Sixteen replacements and pairs of replacements in a helical minibinder against 4-carboxymuconolactone decarboxylase

The target here is 4-carboxymuconolactone decarboxylase, a bacterial enzyme that takes part in the breakdown of aromatic compounds. The binder is a 70-residue minibinder made of three helices. Every pose and every effect on binding described below is a plausible but untested prediction from a structural model.

Target sequence: MPGRRQRTAQGDPFLAPFFETVIEHVWGGVWNRPGLDLKYRSLVVVSVLAATGHNQELKTHLRGALNLGWTVDELREALLQVGAYAGFSAAHEALDVLSEIVTPG

Starting design: MSEEREEELEKALEKIERLAKRDGGLSERQVKIVATMLRMFAIISETDEEFREAKRRVLEYVERLERENQ

Predicted complex (target, then binder):
């Protein structure tokens, strides 16, 4: 995972087995599969993170989705769709995260 | 993504591909995993500095893989 903490960059022994598992299964087992383009995988990831309330990771992946070509309007619609099935409190928090990304300051 | 970040990504990917061709280097599977990580970290990083840090960590992981393969 991109390091927000210096300890993970240095291969923290306590976290090393977790990161090795992530590397092998998430990056090596799912993200690199050919049957779905990265753009659409990013939308699935955004949807899951919004529904489960993992807002720090959601912020990272909303930026990634924009860089992969999703528009702000499309992501707003996706988060509304998530709210219809996961609850509008989760959608509200997720939309606040998107607003933070696209609003200066 | 900035032109500088794209250049840094491309150089890192070229290095990783060369390691797949060396005796005692990375396996084809290891190269694919590392390349996927580098591409996604370039895409999801907020700043060029964040990407450089992520790239550095990936390359440190690559050094461990090389030691383990030998």
């Amino acid at each position: 995972m991109p390091g927000r903490r210096q300890r993970t960059a240095q291969g923290d022994p306590f976290l090393a087995p977790f990161f090795e598992t992530v590397i092998e299964h998430v990056w090596g087992g799912v993200w690199n599969r050919p049957g779905l383009d990265l753009k659409y995988r990013s939308l699935v990831v955004v949807s899951v993170l919004a529904a489960t309330g993992h807002n720090q990771e959601l912020k990272t992946h909303l930026r990634g989705a924009l860089n992969l070509g999703w528009t702000v309007d499309e992501l707003r619609e996706a988060l509304l769709q998530v709210g219809a099935y996961a609850g509008f409190s989760a959608a509200h928090e997720a939309l606040d995260v998107l607003s933070e990304i696209v609003t200066p300051g | 993504m900035s032109e500088e970040r794209e250049e840094e990504l491309e150089k890192a990917l070229e290095k990783i591909e060369r390691l797949a061709k060396r005796d005692g280097g990375l396996s084809e599977r290891q190269v694919k995993i590392v390349a996927t990580m580098l591409r996604m970290f370039a895409i999801i990083s907020e700043t060029d500095e964040e990407f450089r840090e992520a790239k550095r960590r990936v390359l440190e992981y690559v050094e461990r893989l090389e030691r383990e393969n030998q």

In the starting design, helix 2 of the binder did most of the work. Its Met37, Met40 and Phe41 lay against a greasy patch around the target's Ile23, Trp27, Trp31 and Leu38. Further along the same helix, Ile43 and Ile44 reached the target's Thr60, Gly64 and Leu68, and the backbone of Ile43 hydrogen-bonded to Asn67. Near the start of the helix, Arg29 formed a salt bridge with the target's Glu24, Ile33 sat over Gly28, and Thr36 touched Trp31. In the loop after helix 2, Glu46 paired with the target's Arg63. Helix 3 added Tyr61 against Ile23. The target's nearby N-terminal stretch carries several arginines, including Arg4 and Arg7. Each design below was built on the best one so far, called the reference.

The first design carried one replacement, Ile44 to Leu, in helix 2. It is predicted to strengthen binding, so it became the new reference. Ile44 had touched the target's Pro2, Thr60 and Gly64; Leu44 rested on Thr60 and His61 instead. Both side chains are greasy and of the same size, so the gain probably comes from a better fit of leucine's different shape.

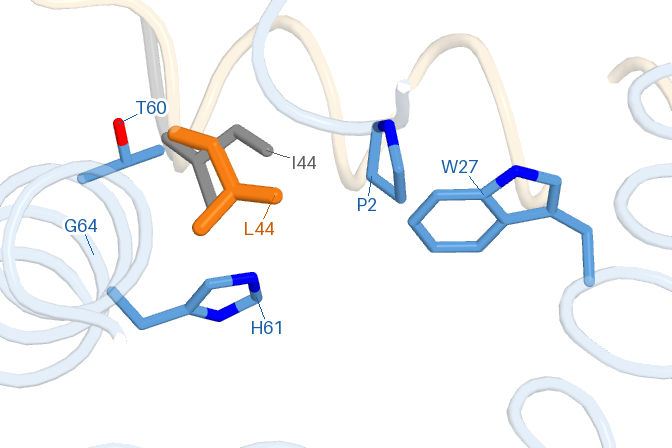
Ile44 to Leu in close-up, with the old side chain in gray, the new one in orange, and the target's Pro2, Trp27, Thr60, His61 and Gly64 in blue. Dashes in these pictures mark polar contacts in a single prediction; the text follows the consensus of the predictions, so the two can differ.

The next design combined Arg57 to Thr and Tyr61 to Ser, both in helix 3. Predicted affinity fell, and the reference stayed as it was. Arg57 had lain against the target's Arg7 and Ala9, whereas Thr57 only grazed Gln10. Tyr61 had covered Ile23; Ser61 gave that up for a hydrogen bond to Gln10. The binder's Phe41 also lost its contact with Trp27. Two large side chains became small ones, which likely left less of the target covered, though the pair cannot be split into separate effects.

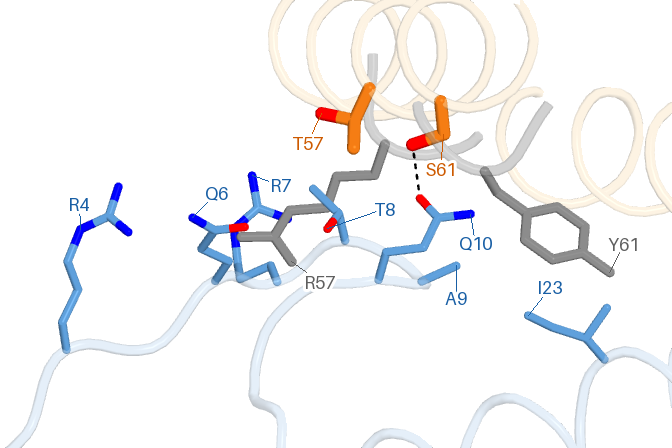
Arg57 to Thr and Tyr61 to Ser, shown with the target's Arg4, Gln6, Arg7, Thr8, Ala9, Gln10 and Ile23.

Ile33 to Thr in helix 2 came together with Ala54 to Asp in helix 3. This design is predicted to bind better than the reference, and both replacements were carried forward. Ile33 had touched only the target's Gly28; Thr33 touched Trp27 and Gly28 and hydrogen-bonded to Asn32. Ala54 had made no lasting contact, while Asp54 formed salt bridges with Arg4 and Arg7. Nearby, the binder's Thr36 now hydrogen-bonded to Asn32, and Phe41 reached Arg7. A negative charge facing two arginines and a polar group beside an asparagine are both sensible matches, but the run does not show how much each contributed.

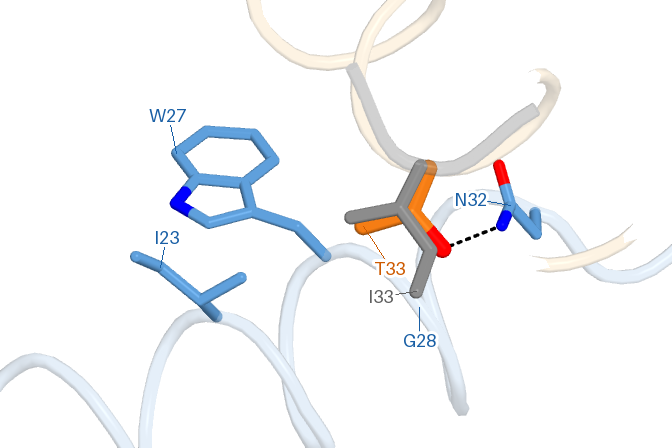
Ile33 to Thr beside the target's Ile23, Trp27, Gly28 and Asn32.

Another pair joined Ile43 to Pro, near the end of helix 2, with Glu46 to Ala in the following loop. Predicted affinity rose again, and this design became the reference. Pro43 kept everything Ile43 had: contact with the target's Gly64 and Leu68, and the backbone hydrogen bond to Asn67. Ala46 still touched Arg63 but lost the salt bridge Glu46 had made with it. Elsewhere, the binder's Arg29 gained a hydrogen bond to the backbone of Glu24, and Met40 reached Leu68. The contacts at the two changed positions do not explain the improvement, and neither replacement can be credited alone. The salt bridge to Arg63 was evidently not essential in this setting.

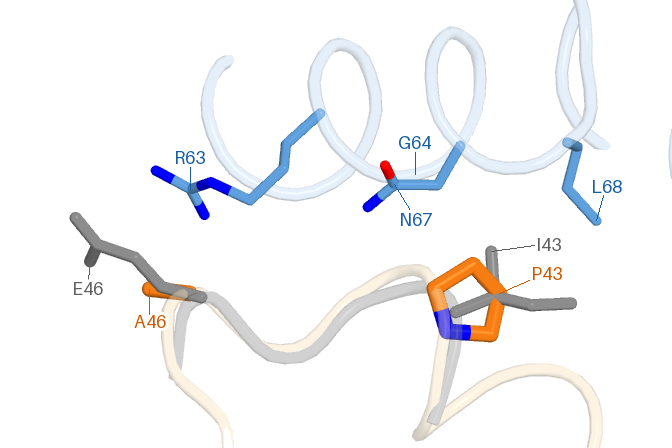
Ile43 to Pro and Glu46 to Ala, with the target's Arg63, Gly64, Asn67 and Leu68.

Glu53 to Gly was made in helix 3. It is predicted to weaken binding severely, and the reference was kept. Glu53 had no steady contact with the target, so no lost interaction accounts for this. With Gly53, the model no longer settled on a trustworthy placement of the binder. Glycine is flexible and tends to loosen helices, so the likely harm is to helix 3 itself, which holds several contact residues.

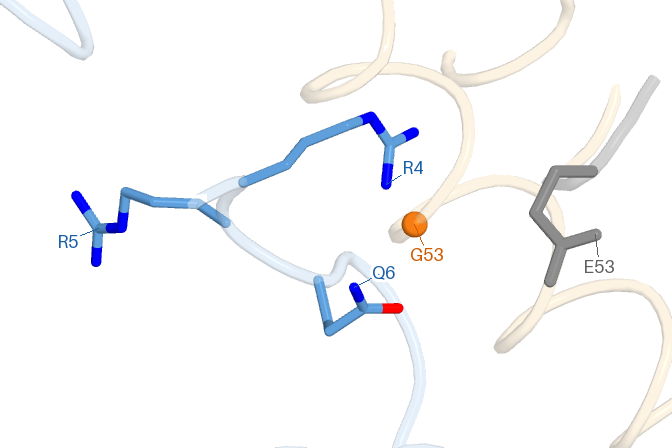
Glu53 to Gly, with the variant laid onto the earlier design's pose, near the target's Arg4, Arg5 and Gln6.

Glu50 to Asp, also in helix 3, kept the charge but shortened the side chain. Predicted affinity dropped by a large margin, and the design was set aside. Glu50 had touched the target's Arg4 and formed a salt bridge with it; Asp50 made no steady contact. The losses spread: Asp54 no longer paired with Arg4, and both Arg29 and Lys32 lost their hydrogen bonds to the target's backbone, at Glu24 and Asn32. The shorter acid probably cannot hold Arg4 from this position.

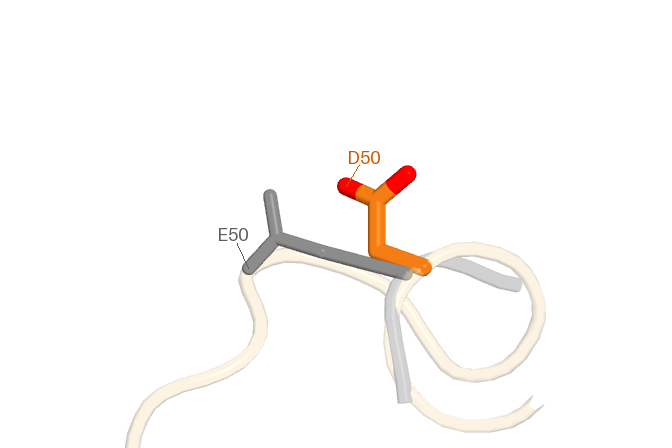
Glu50 to Asp, with the old binder laid onto the new pose; no target residue is close enough to be drawn.

Met40 to Val in helix 2 was paired with Arg57 to Phe in helix 3. The design is predicted to bind less well than the reference, which did not change. Met40 had touched the target's Trp27, Trp31, Leu38 and Leu68; Val40 kept the first three but not Leu68. Arg57 had hydrogen-bonded to Gln6 and touched Thr8, despite sitting near the like charge of Arg4, and Phe57 found no steady contact. Hydrogen bonds from Arg29, Lys32 and Thr33 were lost too. Valine is shorter than methionine, which fits the lost reach to Leu68, but this pair alone does not show which replacement did the damage.

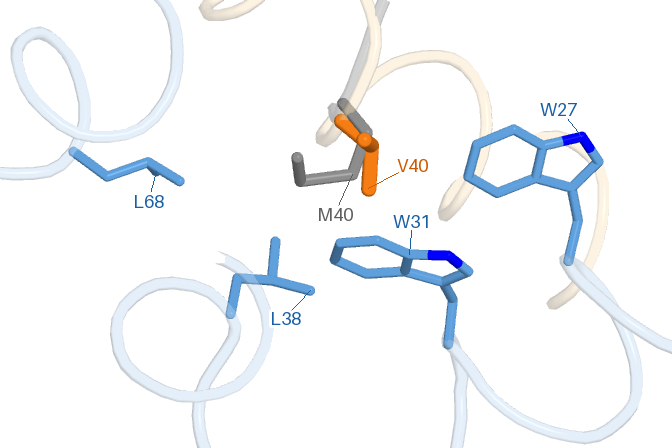
Met40 to Val, the first of this pair, against the target's Trp27, Trp31, Leu38 and Leu68.

Met40 to Val then appeared with Ser45 to Ala, in the loop after helix 2. Again predicted affinity fell, and the reference held. Val40 lost Leu68 as before. At position 45, serine and alanine alike only skimmed the target's Arg7 and Arg63, so that change offers no obvious reason for the drop. Arg29 also lost its hydrogen bond to the backbone of Glu24. The smaller greasy side chain at position 40 is the likelier cause, though the pair leaves this open.

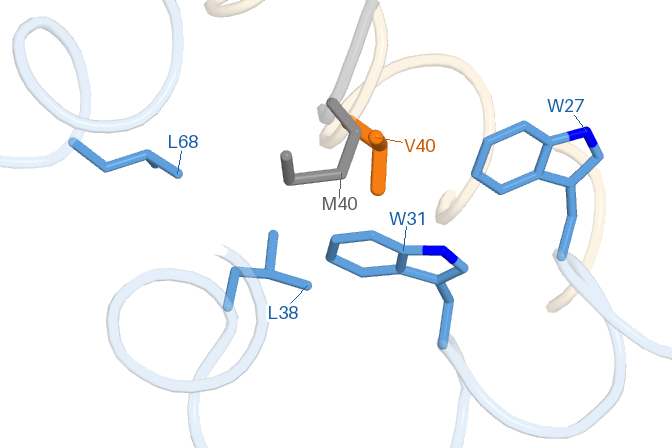
Met40 to Val in the design that also carried Ser45 to Ala, with the target's Trp27, Trp31, Leu38 and Leu68.

Arg29 to Ala, near the start of helix 2, was combined with Ser45 to Thr. Binding is predicted to be far weaker, so the pair was dropped. Arg29 had hydrogen-bonded to the target's backbone at Glu24 and Gly28, and Ala29 touched nothing steadily. Thr45 lost even the slight contact Ser45 had, and Glu50 lost its salt bridge with Arg4. Alanine's side chain cannot form hydrogen bonds, which probably matters here, but the two replacements were not tested apart.

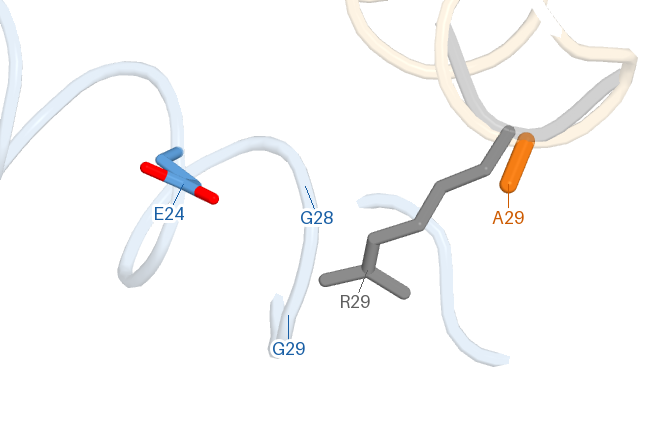
Arg29 to Ala beside the target's Glu24, Gly28 and Gly29.

Met37 to Phe in helix 2 and Glu50 to Tyr in helix 3 came next as a pair. The predicted loss of affinity was large, and the reference stayed. Met37 had rested on the target's Ile23 and Trp27, and Glu50 had paired with Arg4. The model gave no reliable pose for the new design, so the new side chains' contacts cannot be read. Tyrosine lacks the negative charge that matched Arg4, a likely part of the problem, while the effect of Phe37 remains unknown.

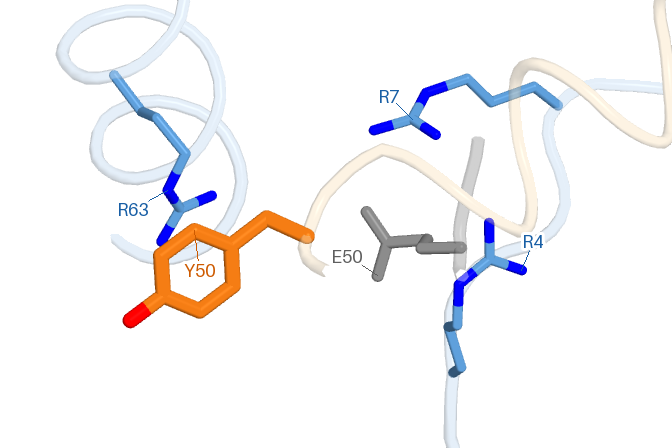
Glu50 to Tyr, with the variant laid onto the earlier design's pose, near the target's Arg4, Arg7 and Arg63.

Thr36 to Asn in helix 2 was joined with Asp54 to Ser in helix 3. This design too is predicted to bind much more weakly than the reference, and neither change was kept. Thr36 had touched the target's Trp31 and hydrogen-bonded to Asn32, and Asp54 had bridged Arg4 and Arg7. Once more no dependable pose emerged. Serine is uncharged and cannot replace those salt bridges, which may explain part of the loss; the share due to Asn36 is unclear.

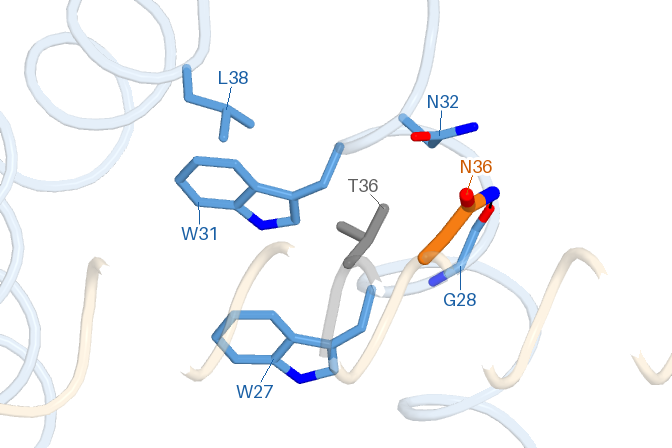
Thr36 to Asn, with the target's Trp27, Gly28, Trp31, Asn32 and Leu38.

Arg5 to Met in helix 1 accompanied Lys32 to Arg in helix 2. Predicted affinity fell steeply, leaving the reference in place. Arg5 had only brushed the target's Asn67. Lys32 had lain against Asn32 and hydrogen-bonded to its backbone. The model could not place this design with confidence, and the earlier contacts do not explain so large a loss. Lysine and arginine share a positive charge, so charge alone is not the answer.

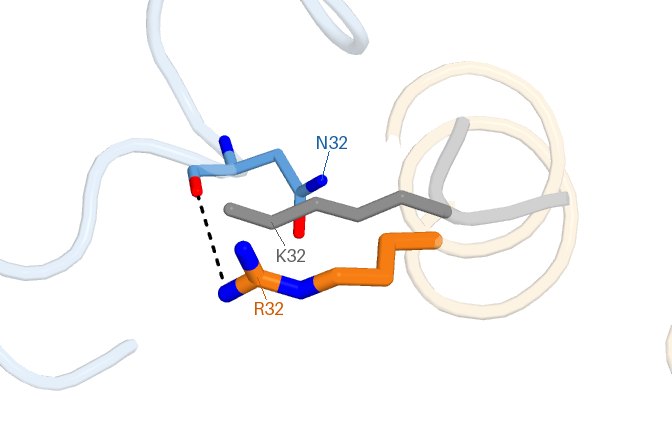
Lys32 to Arg beside the target's Asn32.

Met40 to Val was also made by itself. It is predicted to weaken binding, and methionine stayed in the reference. Val40 again kept the target's Trp27, Trp31 and Leu38 but lost Leu68, and hydrogen bonds from Arg29 to the backbone of Glu24 and from Thr33 to Asn32 disappeared. This isolates the replacement: it is enough to cause a loss without any partner, most likely because valine is too short to cover the same greasy surface.

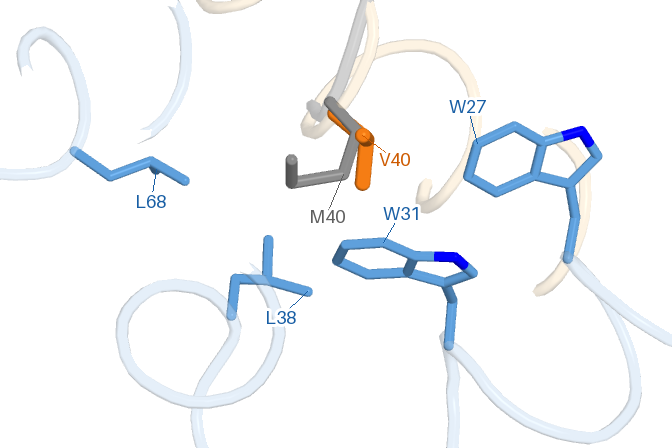
Met40 to Val as a single replacement, with the target's Trp27, Trp31, Leu38 and Leu68.

Arg57 to Phe was likewise made alone. Predicted affinity was essentially unchanged, and the reference was retained. Arg57's hydrogen bond to the target's Gln6 and its contact with Thr8 gave way to contacts between Phe57 and Gln6, Arg7 and Gln10. Around it, Glu53 gained a salt bridge with Arg7 while Asp54 lost the one with Arg4. The large aromatic ring probably makes up in contact for what it lacks in polarity.

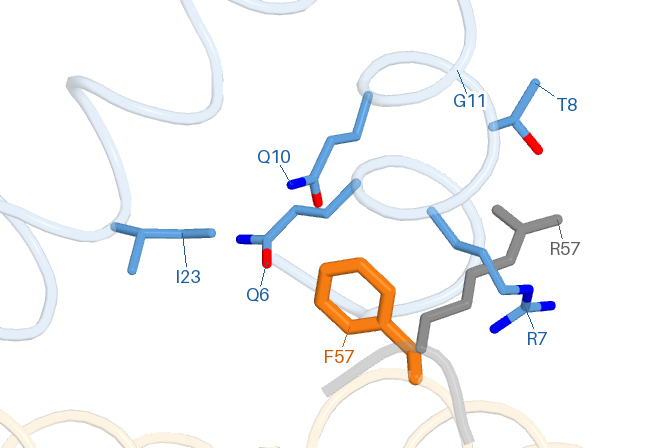
Arg57 to Phe among the target's Gln6, Arg7, Thr8, Gln10, Gly11 and Ile23.

Ala12 to Gly in helix 1 also left predicted binding about level with the reference, which was not replaced. Neither residue had a steady contact with the target. Met1 gained contact with Asn67, while Arg29 lost its hydrogen bond to the backbone of Glu24 and Glu50 no longer lay against Arg4. Unlike Gly53 in helix 3, this glycine was tolerated, perhaps because it sits away from the interface.

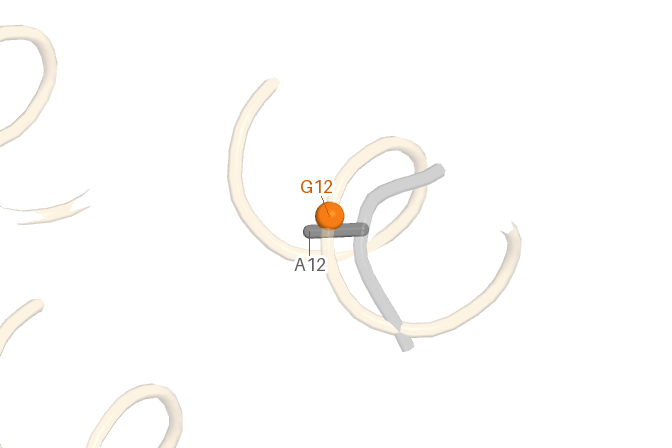
Ala12 to Gly in helix 1, where no target residue is close enough to be drawn.

Lys32 to Arg returned with Glu60 to Asp in helix 3. The design is predicted to bind far more weakly, and the reference was not changed. Arg32 merely skimmed the target's Asn32, without lysine's hydrogen bond to the backbone there. Glu60 had touched Gln10 and hydrogen-bonded to it; Asp60 only came near Ala9. Aspartate's shorter side chain plausibly costs that reach, but the two losses cannot be weighed separately.

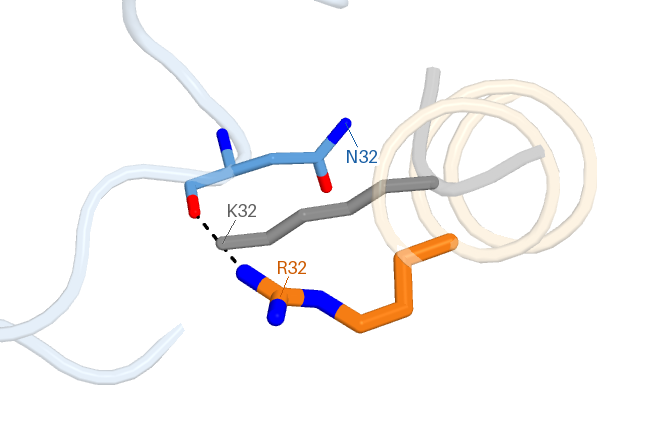
Lys32 to Arg in the design that also carried Glu60 to Asp, beside the target's Asn32.

The best design overall is therefore the one with Ile33 to Thr, Ile43 to Pro, Ile44 to Leu, Glu46 to Ala and Ala54 to Asp. It is predicted to bind far better than the starting design, with a confidently modelled interface.

Final design: MSEEREEELEKALEKIERLAKRDGGLSERQVKTVATMLRMFAPLSATDEEFREDKRRVLEYVERLERENQ

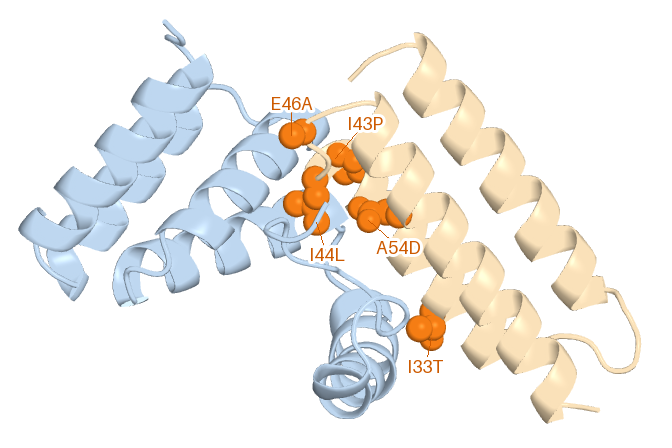
The whole final complex, with the target in pale blue, the binder in pale orange, and the side chains that differ from the start as orange spheres.

What this target wants, according to these predictions, is a helix with a greasy face and polar residues at its edge, backed by acids on a neighboring helix. On helix 2, the predictions favor long, flexible, greasy side chains over the target's Ile23, Trp27, Trp31, Leu38 and Leu68. Methionine at 40 is the best-supported choice, since valine did worse alone and in both pairs. Met37 and Phe41 share that surface, and leucine is favored over isoleucine at 44. Proline at 43 and alanine at 46 are favored only as a pair.

Along the edge of that helix, Arg29 and Lys32 hydrogen-bond to the target's backbone, and Thr33 and Thr36 to Asn32. Designs that changed 29, 32 or 36 fared much worse, always with a second replacement, so caution is advised there rather than certainty. Threonine at 33 was likewise favored only together with Asp54.

On helix 3, the target's Arg4 and Arg7 call for negative charge. Glutamate at 50 is strongly favored, as even aspartate was costly on its own. Aspartate suits 54, and glutamate at 60 looks worth keeping, with less certainty for both. Position 57 accepts arginine or phenylalanine about equally, while Tyr61 covers Ile23 and was changed only in a pair that did worse. The predictions advise against glycine at 53, shortened side chains at 40 and 50, and the assumption that every salt bridge matters: the one to Arg63 was given up in a design that improved.